A helical minibinder against a PadR family regulator

The target is a PadR family transcriptional regulator from Paenibacillus, a member of a well-known family of bacterial DNA-binding proteins; the sequence used may be one domain of it. The binder is a 76-residue helical minibinder. The structures and outcomes below are all a computer model's view of the interface, and none was measured in a laboratory.

Target sequence: MNTLSYGLLGLLARASRSGYELMQYIQPFWQAKHSQIYPLLAKMEQEGYVTHEVVLQSDKPDKKVYSITSKGSDKLKIWINEPTTEPVLRDEMMLKAYSLWLTDPESAVRLFSSRAQMYADKLAYYENLMQGLKERESETSYLSPASPAFGRYILLQKALDNSKNGQNWCEWVLSMLKNG

Starting binder sequence: MELDFSNPDELVEKIEEIVDELEKIMKKDKDYAYEAFKKLYDLVIENNPKFAKKQDYFKYYMDDLYDAVYDLYKKQ

The site on the target combines two kinds of surface. One is helical, with Y20, H34, S35, Y38 and P39 offering aromatic and polar groups. The other is rich in lysine, with K60, K63 and K64 close to D59, P61 and Y66. The starting binder met this site mainly with its fourth helix, from Y57 to D71, while D9, V12, E13 and E16 on its first helix reached K33, H34 and S35. Each variant below was built on the current lead, which at the outset was this starting design.

The first variant was D64W. Binder D64, on helix 4, hydrogen-bonded to the backbone of target G19 and Y20 and to Y38, and packed against both tyrosines. The binder with D64W should bind the target less avidly than the current lead, so D64 stayed. The model could not place the tryptophan with confidence. A likely reason is that this large, mostly nonpolar side chain cannot replace the hydrogen bonds of a small acid.

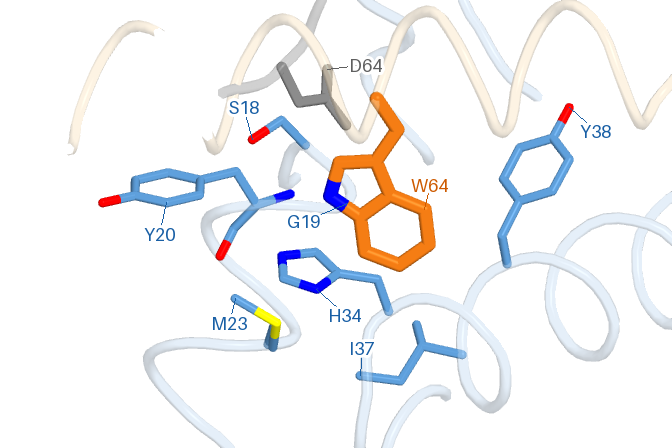
Close-up of D64W, with the old side chain in gray, the new one in orange and target residues including G19, Y20 and Y38 in blue. Throughout, dashed lines are the polar contacts of just the one model drawn; the text counts only contacts that most of the models share.

The same position was then given D64E, which keeps the negative charge on a longer side chain and puts the same contacts with G19, Y20 and Y38 at stake. The D64E variant was predicted to show weaker binding than the current lead, and D64 was again retained. The glutamate had no reliable placement either. Charge alone was apparently not enough here, and the extra length may have been the problem.

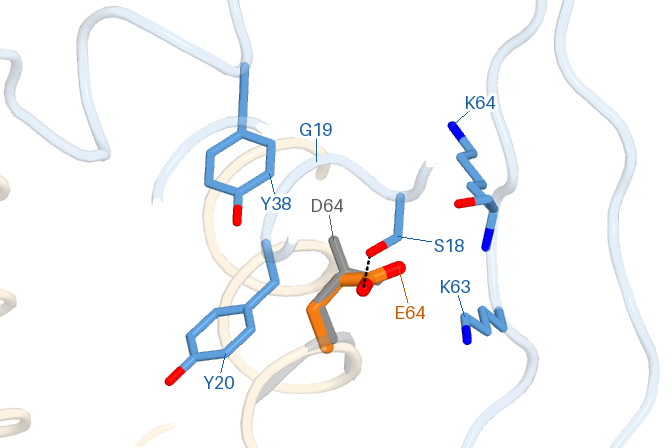
Close-up of D64E beside target residues G19, Y20, Y38 and K63.

E13D moved to helix 1, where binder E13 formed a salt bridge with target K33. The complex formed by the target and the binder bearing E13D was likely no different from the current lead, and E13 was kept. The shorter aspartate made no steady contact with the target, and D64 stopped packing on Y38. The K33 salt bridge therefore seems to have contributed little to the prediction.

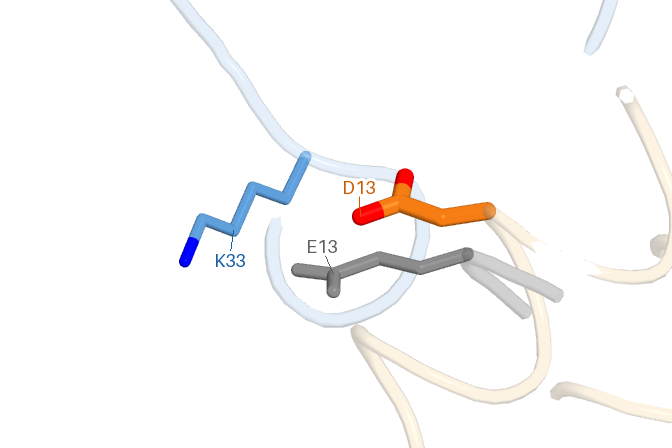
Close-up of E13D near target residue K33.

Y57H changed the start of helix 4, where binder Y57 packed on target S35, Y38 and P39. In comparison to the current lead, the binder carrying Y57H was predicted to show no change in affinity for the target, and Y57 stayed. The histidine still packed on Y38 and P39 but not on S35. Its smaller aromatic ring may have preserved enough of the original packing.

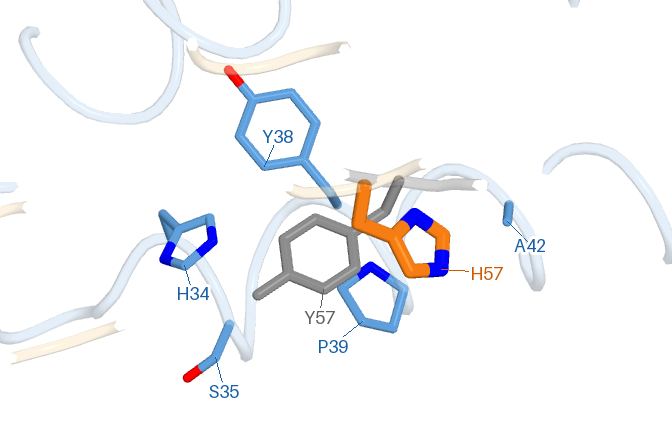
Close-up of Y57H with target residues S35, Y38 and P39.

The next variant paired V12I with Y60E. Binder V12, on helix 1, packed on target H34, and Y60, on helix 4, packed on Y38 and K64. The binder with V12I/Y60E should bind the target far more avidly than the current lead, and both substitutions were carried forward. I12 still packed on H34. E60 packed on Y38, K64 and Y66, formed a salt bridge with K64 and hydrogen-bonded to Y66. An acid facing a lysine is a plausible source of the gain, but the two substitutions were not separated.

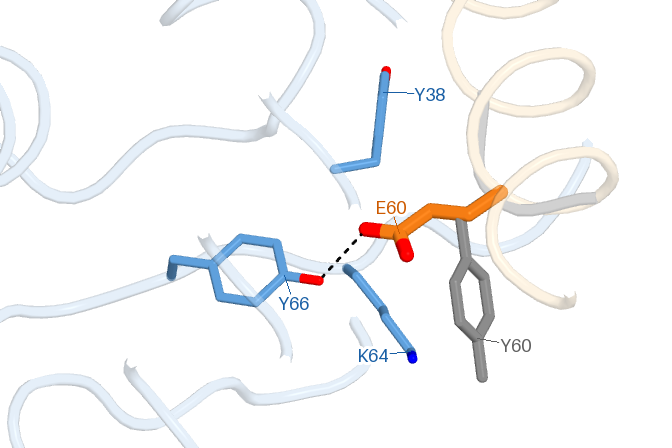
Close-up of Y60E with target residues Y38, K64 and Y66.

Y34K replaced a helix 2 tyrosine at the edge of the interface, where it made only slight contact with target D59. The Y34K variant was predicted to show much weaker binding than the current lead, so Y34 remained. The lysine found no steady partner. Elsewhere, D9 lost its hydrogen bond to S35, Y61 its packing on Y20 and Y66 its packing on K60, while E16 gained a hydrogen bond to H34. These shifts do not clearly explain so large a predicted loss.

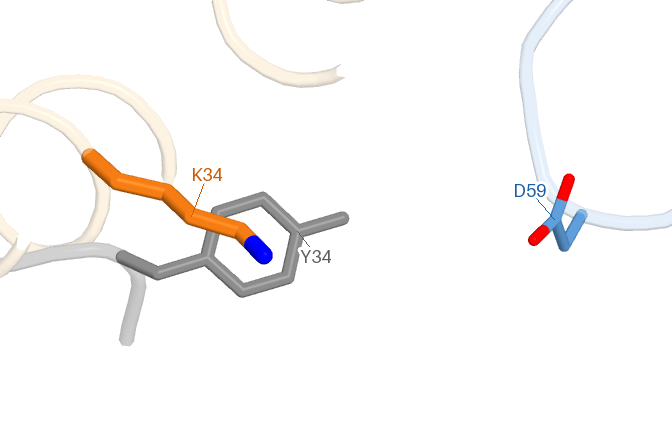
Close-up of Y34K near target residue D59.

I12V/Y61Q returned position 12 to valine and replaced a helix 4 tyrosine. In the lead, I12 packed on target H34, and Y61 packed on Y20, H34 and Y38. The complex formed by the target and the binder bearing I12V/Y61Q was likely looser than with the current lead, and neither substitution was kept. V12 made only marginal contact with H34, and Q61 packed on Y38 alone. The loss of nonpolar and aromatic surface fits the result, though the pair leaves each share unknown.

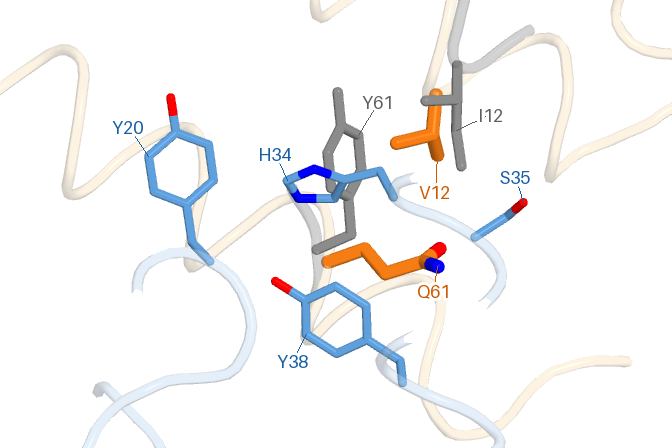
Close-up of Y61Q and I12V with target residues Y20, H34, S35 and Y38.

Y61R tested position 61 by itself, with the same three contacts, to Y20, H34 and Y38, at stake. In comparison to the current lead, the binder carrying Y61R was predicted to show a loss of affinity for the target, and Y61 stayed. The arginine packed on H34 and Y38 but not on Y20, and D9 lost its hydrogen bond to S35. A charged, flexible chain is probably a poor substitute for an aromatic ring among these residues.

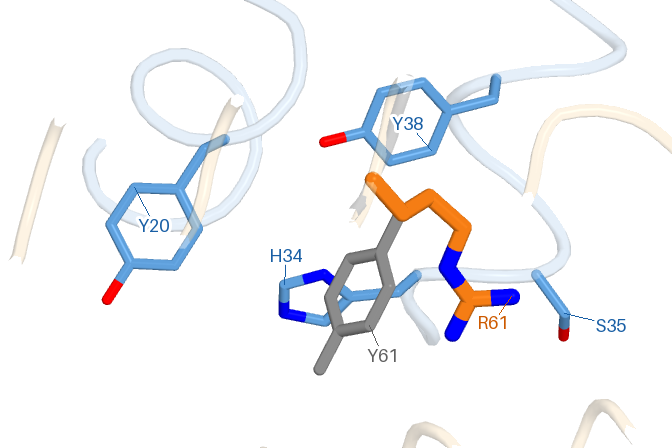
Close-up of Y61R with target residues Y20, H34 and Y38.

Y70K altered the later part of helix 4, where binder Y70 hydrogen-bonded to target D59 and packed on D59 and K60. The binder with Y70K should bind the target less avidly than the current lead, and Y70 was kept. The lysine formed a salt bridge with D59, hydrogen-bonded to its backbone and packed on K60. Placing a positive charge beside K60 may have offset the benefit of pairing with D59.

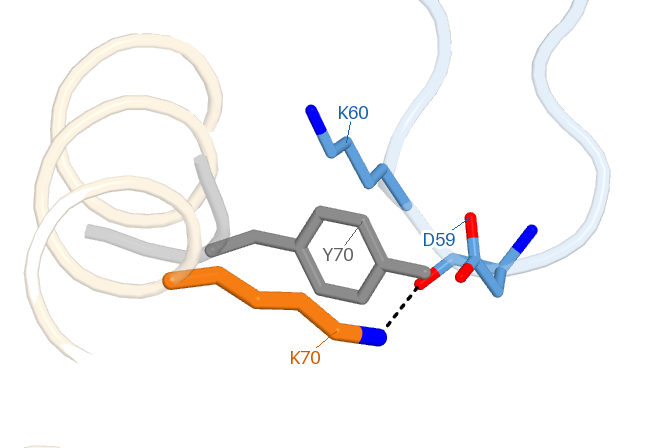
Close-up of Y70K with target residues D59 and K60.

Y57W revisited position 57, where the lead's tyrosine packed on target S35, Y38 and P39. The Y57W variant was predicted to show stronger binding than the current lead, and W57 was carried forward. The tryptophan kept all three contacts and added packing on H34. Its larger aromatic surface is the likely reason, consistent with the smaller histidine having brought no gain.

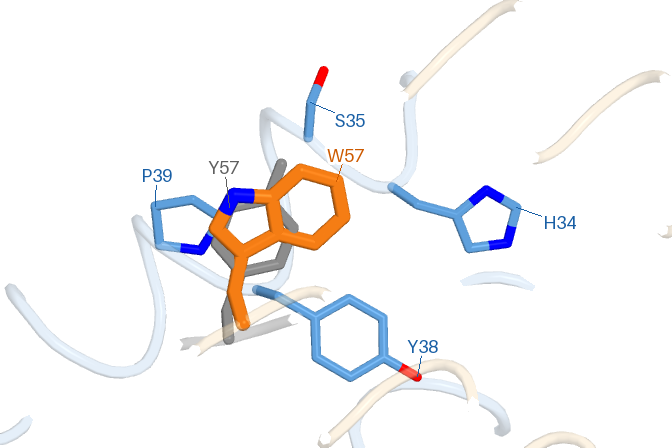
Close-up of Y57W with target residues H34, S35, Y38 and P39.

D71E lengthened an acid near the end of helix 4, where binder D71 formed a salt bridge with target K60. The complex formed by the target and the binder bearing D71E was likely no different from the current lead, and D71 remained. The glutamate formed the same salt bridge, so retaining the negative charge probably mattered more than the length of the chain.

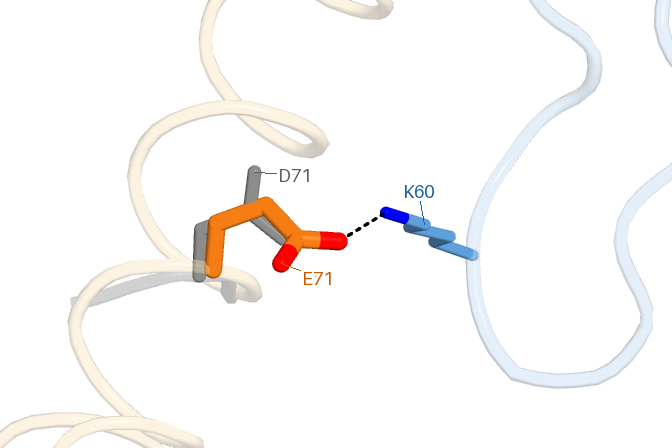
Close-up of D71E with target residue K60.

E60R/Y66M changed two helix 4 positions. E60 packed on target Y38, K64 and Y66, with a salt bridge to K64 and a hydrogen bond to Y66; binder Y66 packed on K60 and P61. In comparison to the current lead, the binder carrying E60R/Y66M was predicted to show a large loss of affinity for the target, and both original residues stayed. R60 still packed on Y38 and K64 and hydrogen-bonded to Y66, while M66 reached only P61. Placing arginine against K64 sets like charges together, a probable but unisolated part of the loss.

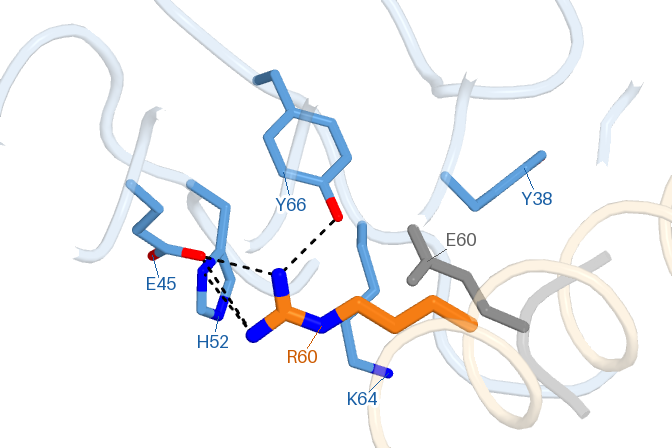
Close-up of E60R with target residues Y38, K64 and Y66.

Y61M put a flexible nonpolar side chain where binder Y61 packed on target Y20, H34 and Y38. The binder with Y61M should bind the target less avidly than the current lead, and Y61 was retained. The methionine held H34 and Y38 but lost Y20. Nonpolar character alone seems not to replace the aromatic ring.

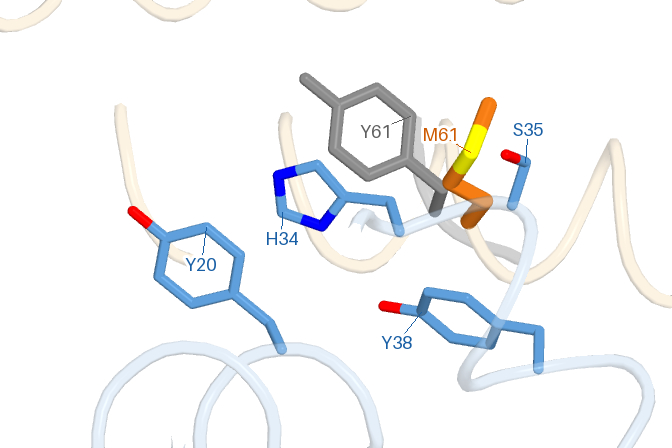
Close-up of Y61M with target residues Y20, H34 and Y38.

Y66L tested position 66 alone, where the lead's tyrosine packed on target K60 and P61. The Y66L variant was predicted to show weaker binding than the current lead, so Y66 stayed. The leucine packed only on P61, and W57 and Y61 lost their packing on H34 and Y20 respectively. The smaller, non-aromatic side chain probably covers less of the lysine.

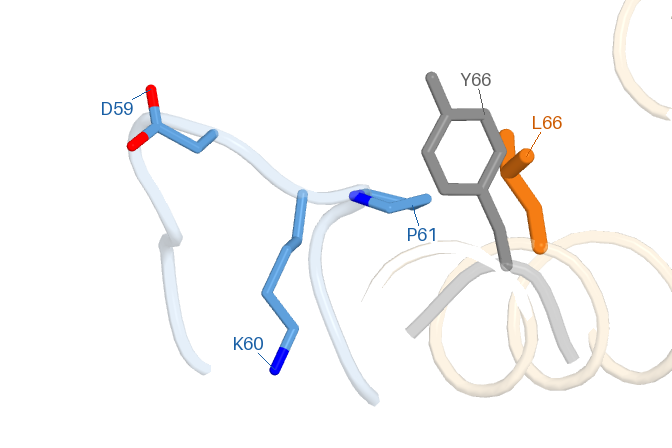
Close-up of Y66L with target residues D59, K60 and P61.

Q55N changed a loop residue that had no steady contact with the target. The complex formed by the target and the binder bearing Q55N was likely tighter than with the current lead, and N55 was carried forward. The asparagine touched nothing on the target either. Binder D9 gained a hydrogen bond to the backbone of S35, while D64 lost its packing on Y38. Such small, mixed changes do not settle why the prediction improved.

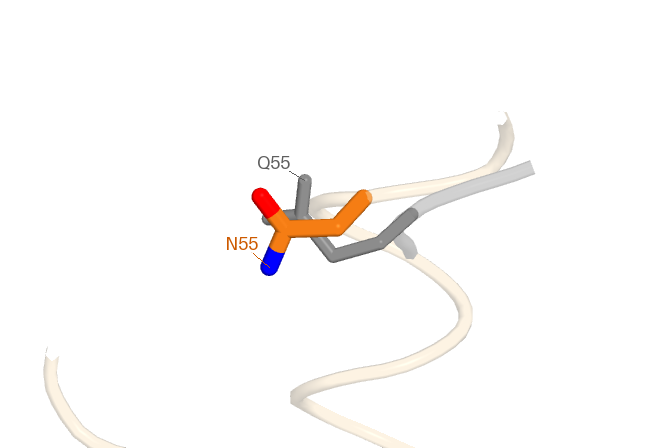
Close-up of Q55N, with no target residue close enough to be drawn.

Y61A/D67R altered two more helix 4 positions. Y61 packed on target Y20, H34 and Y38, and D67 packed on K60 and K63 and formed salt bridges with both. In comparison to the current lead, the binder carrying Y61A/D67R was predicted to show a loss of affinity for the target, and neither substitution was kept. A61 retained only H34 and Y38. R67 packed on K60, P61 and K63 and hydrogen-bonded to the backbone of D62, but its positive charge could no longer pair with the lysines. The pair does not show which change cost more.

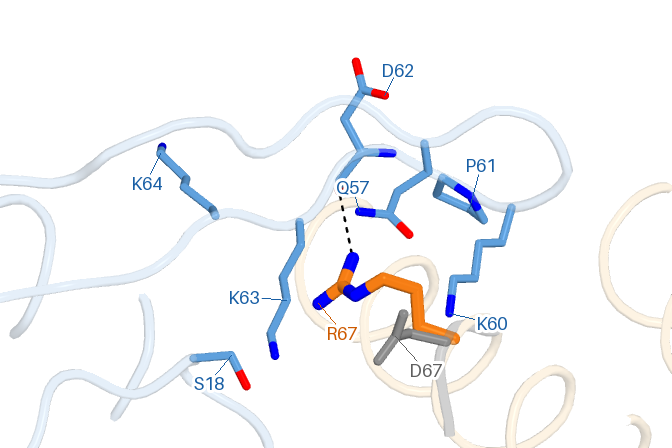
Close-up of D67R with target residues K60, P61, D62 and K63.

P8I changed a helix 1 residue with no steady target contact. The binder with P8I should bind the target about as avidly as the current lead, and P8 was kept. The isoleucine made no steady contact. Nearby, D9 exchanged its packing on K33 and its hydrogen bond to the S35 backbone for a salt bridge with K33, while E16 gained a hydrogen bond to Y20. These gains and losses may have roughly balanced.

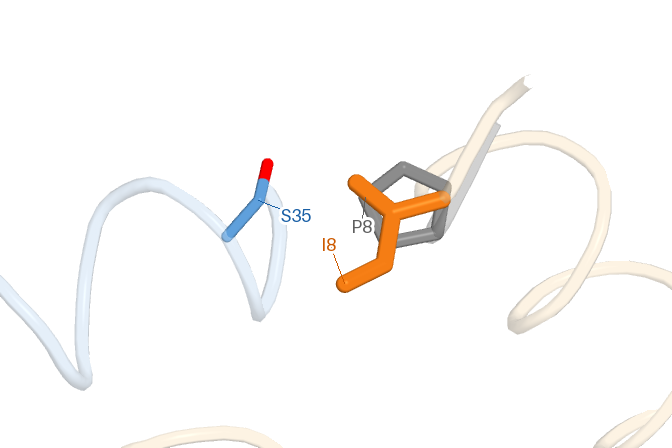
Close-up of P8I near target residue S35.

The best design overall was therefore the lead carrying V12I, Y57W, Y60E and Q55N, predicted to bind far better than the starting design.

Final binder sequence: MELDFSNPDELIEKIEEIVDELEKIMKKDKDYAYEAFKKLYDLVIENNPKFAKKNDWFKEYMDDLYDAVYDLYKKQ

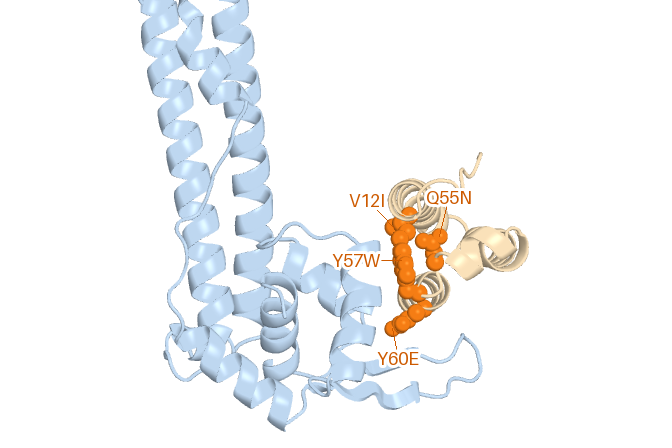
The whole final complex, with the target in pale blue, the binder in pale orange and the side chains that differ from the start shown as orange spheres.

Taken together, the predictions favor a binder that serves the two halves of this site differently. Against the target's Y20, H34, Y38 and P39, helix 4 should present aromatic residues: tryptophan at 57 and tyrosine at 61, where arginine and methionine each fell short on their own. Aspartate at 64 should stay, since neither glutamate nor tryptophan replaced it. Against the lysines, acids are favored. Position 71 accepted either aspartate or glutamate opposite K60. Glutamate at 60 and aspartate at 67 look valuable opposite K64 and the K60/K63 pair, though the evidence at both comes only from paired substitutions. Tyrosines at 66 and 70 should remain beside K60, where leucine and lysine, respectively, did worse.

Isoleucine at 12 suits H34, but its own contribution is unresolved. Positions 8 and 13 tolerated the changes tried, whereas Y34 should not become lysine and N55 is worth keeping, even though contacts explain neither result. The main things to avoid are positive charges facing the lysines and the loss of aromatic surface at 61 and 66.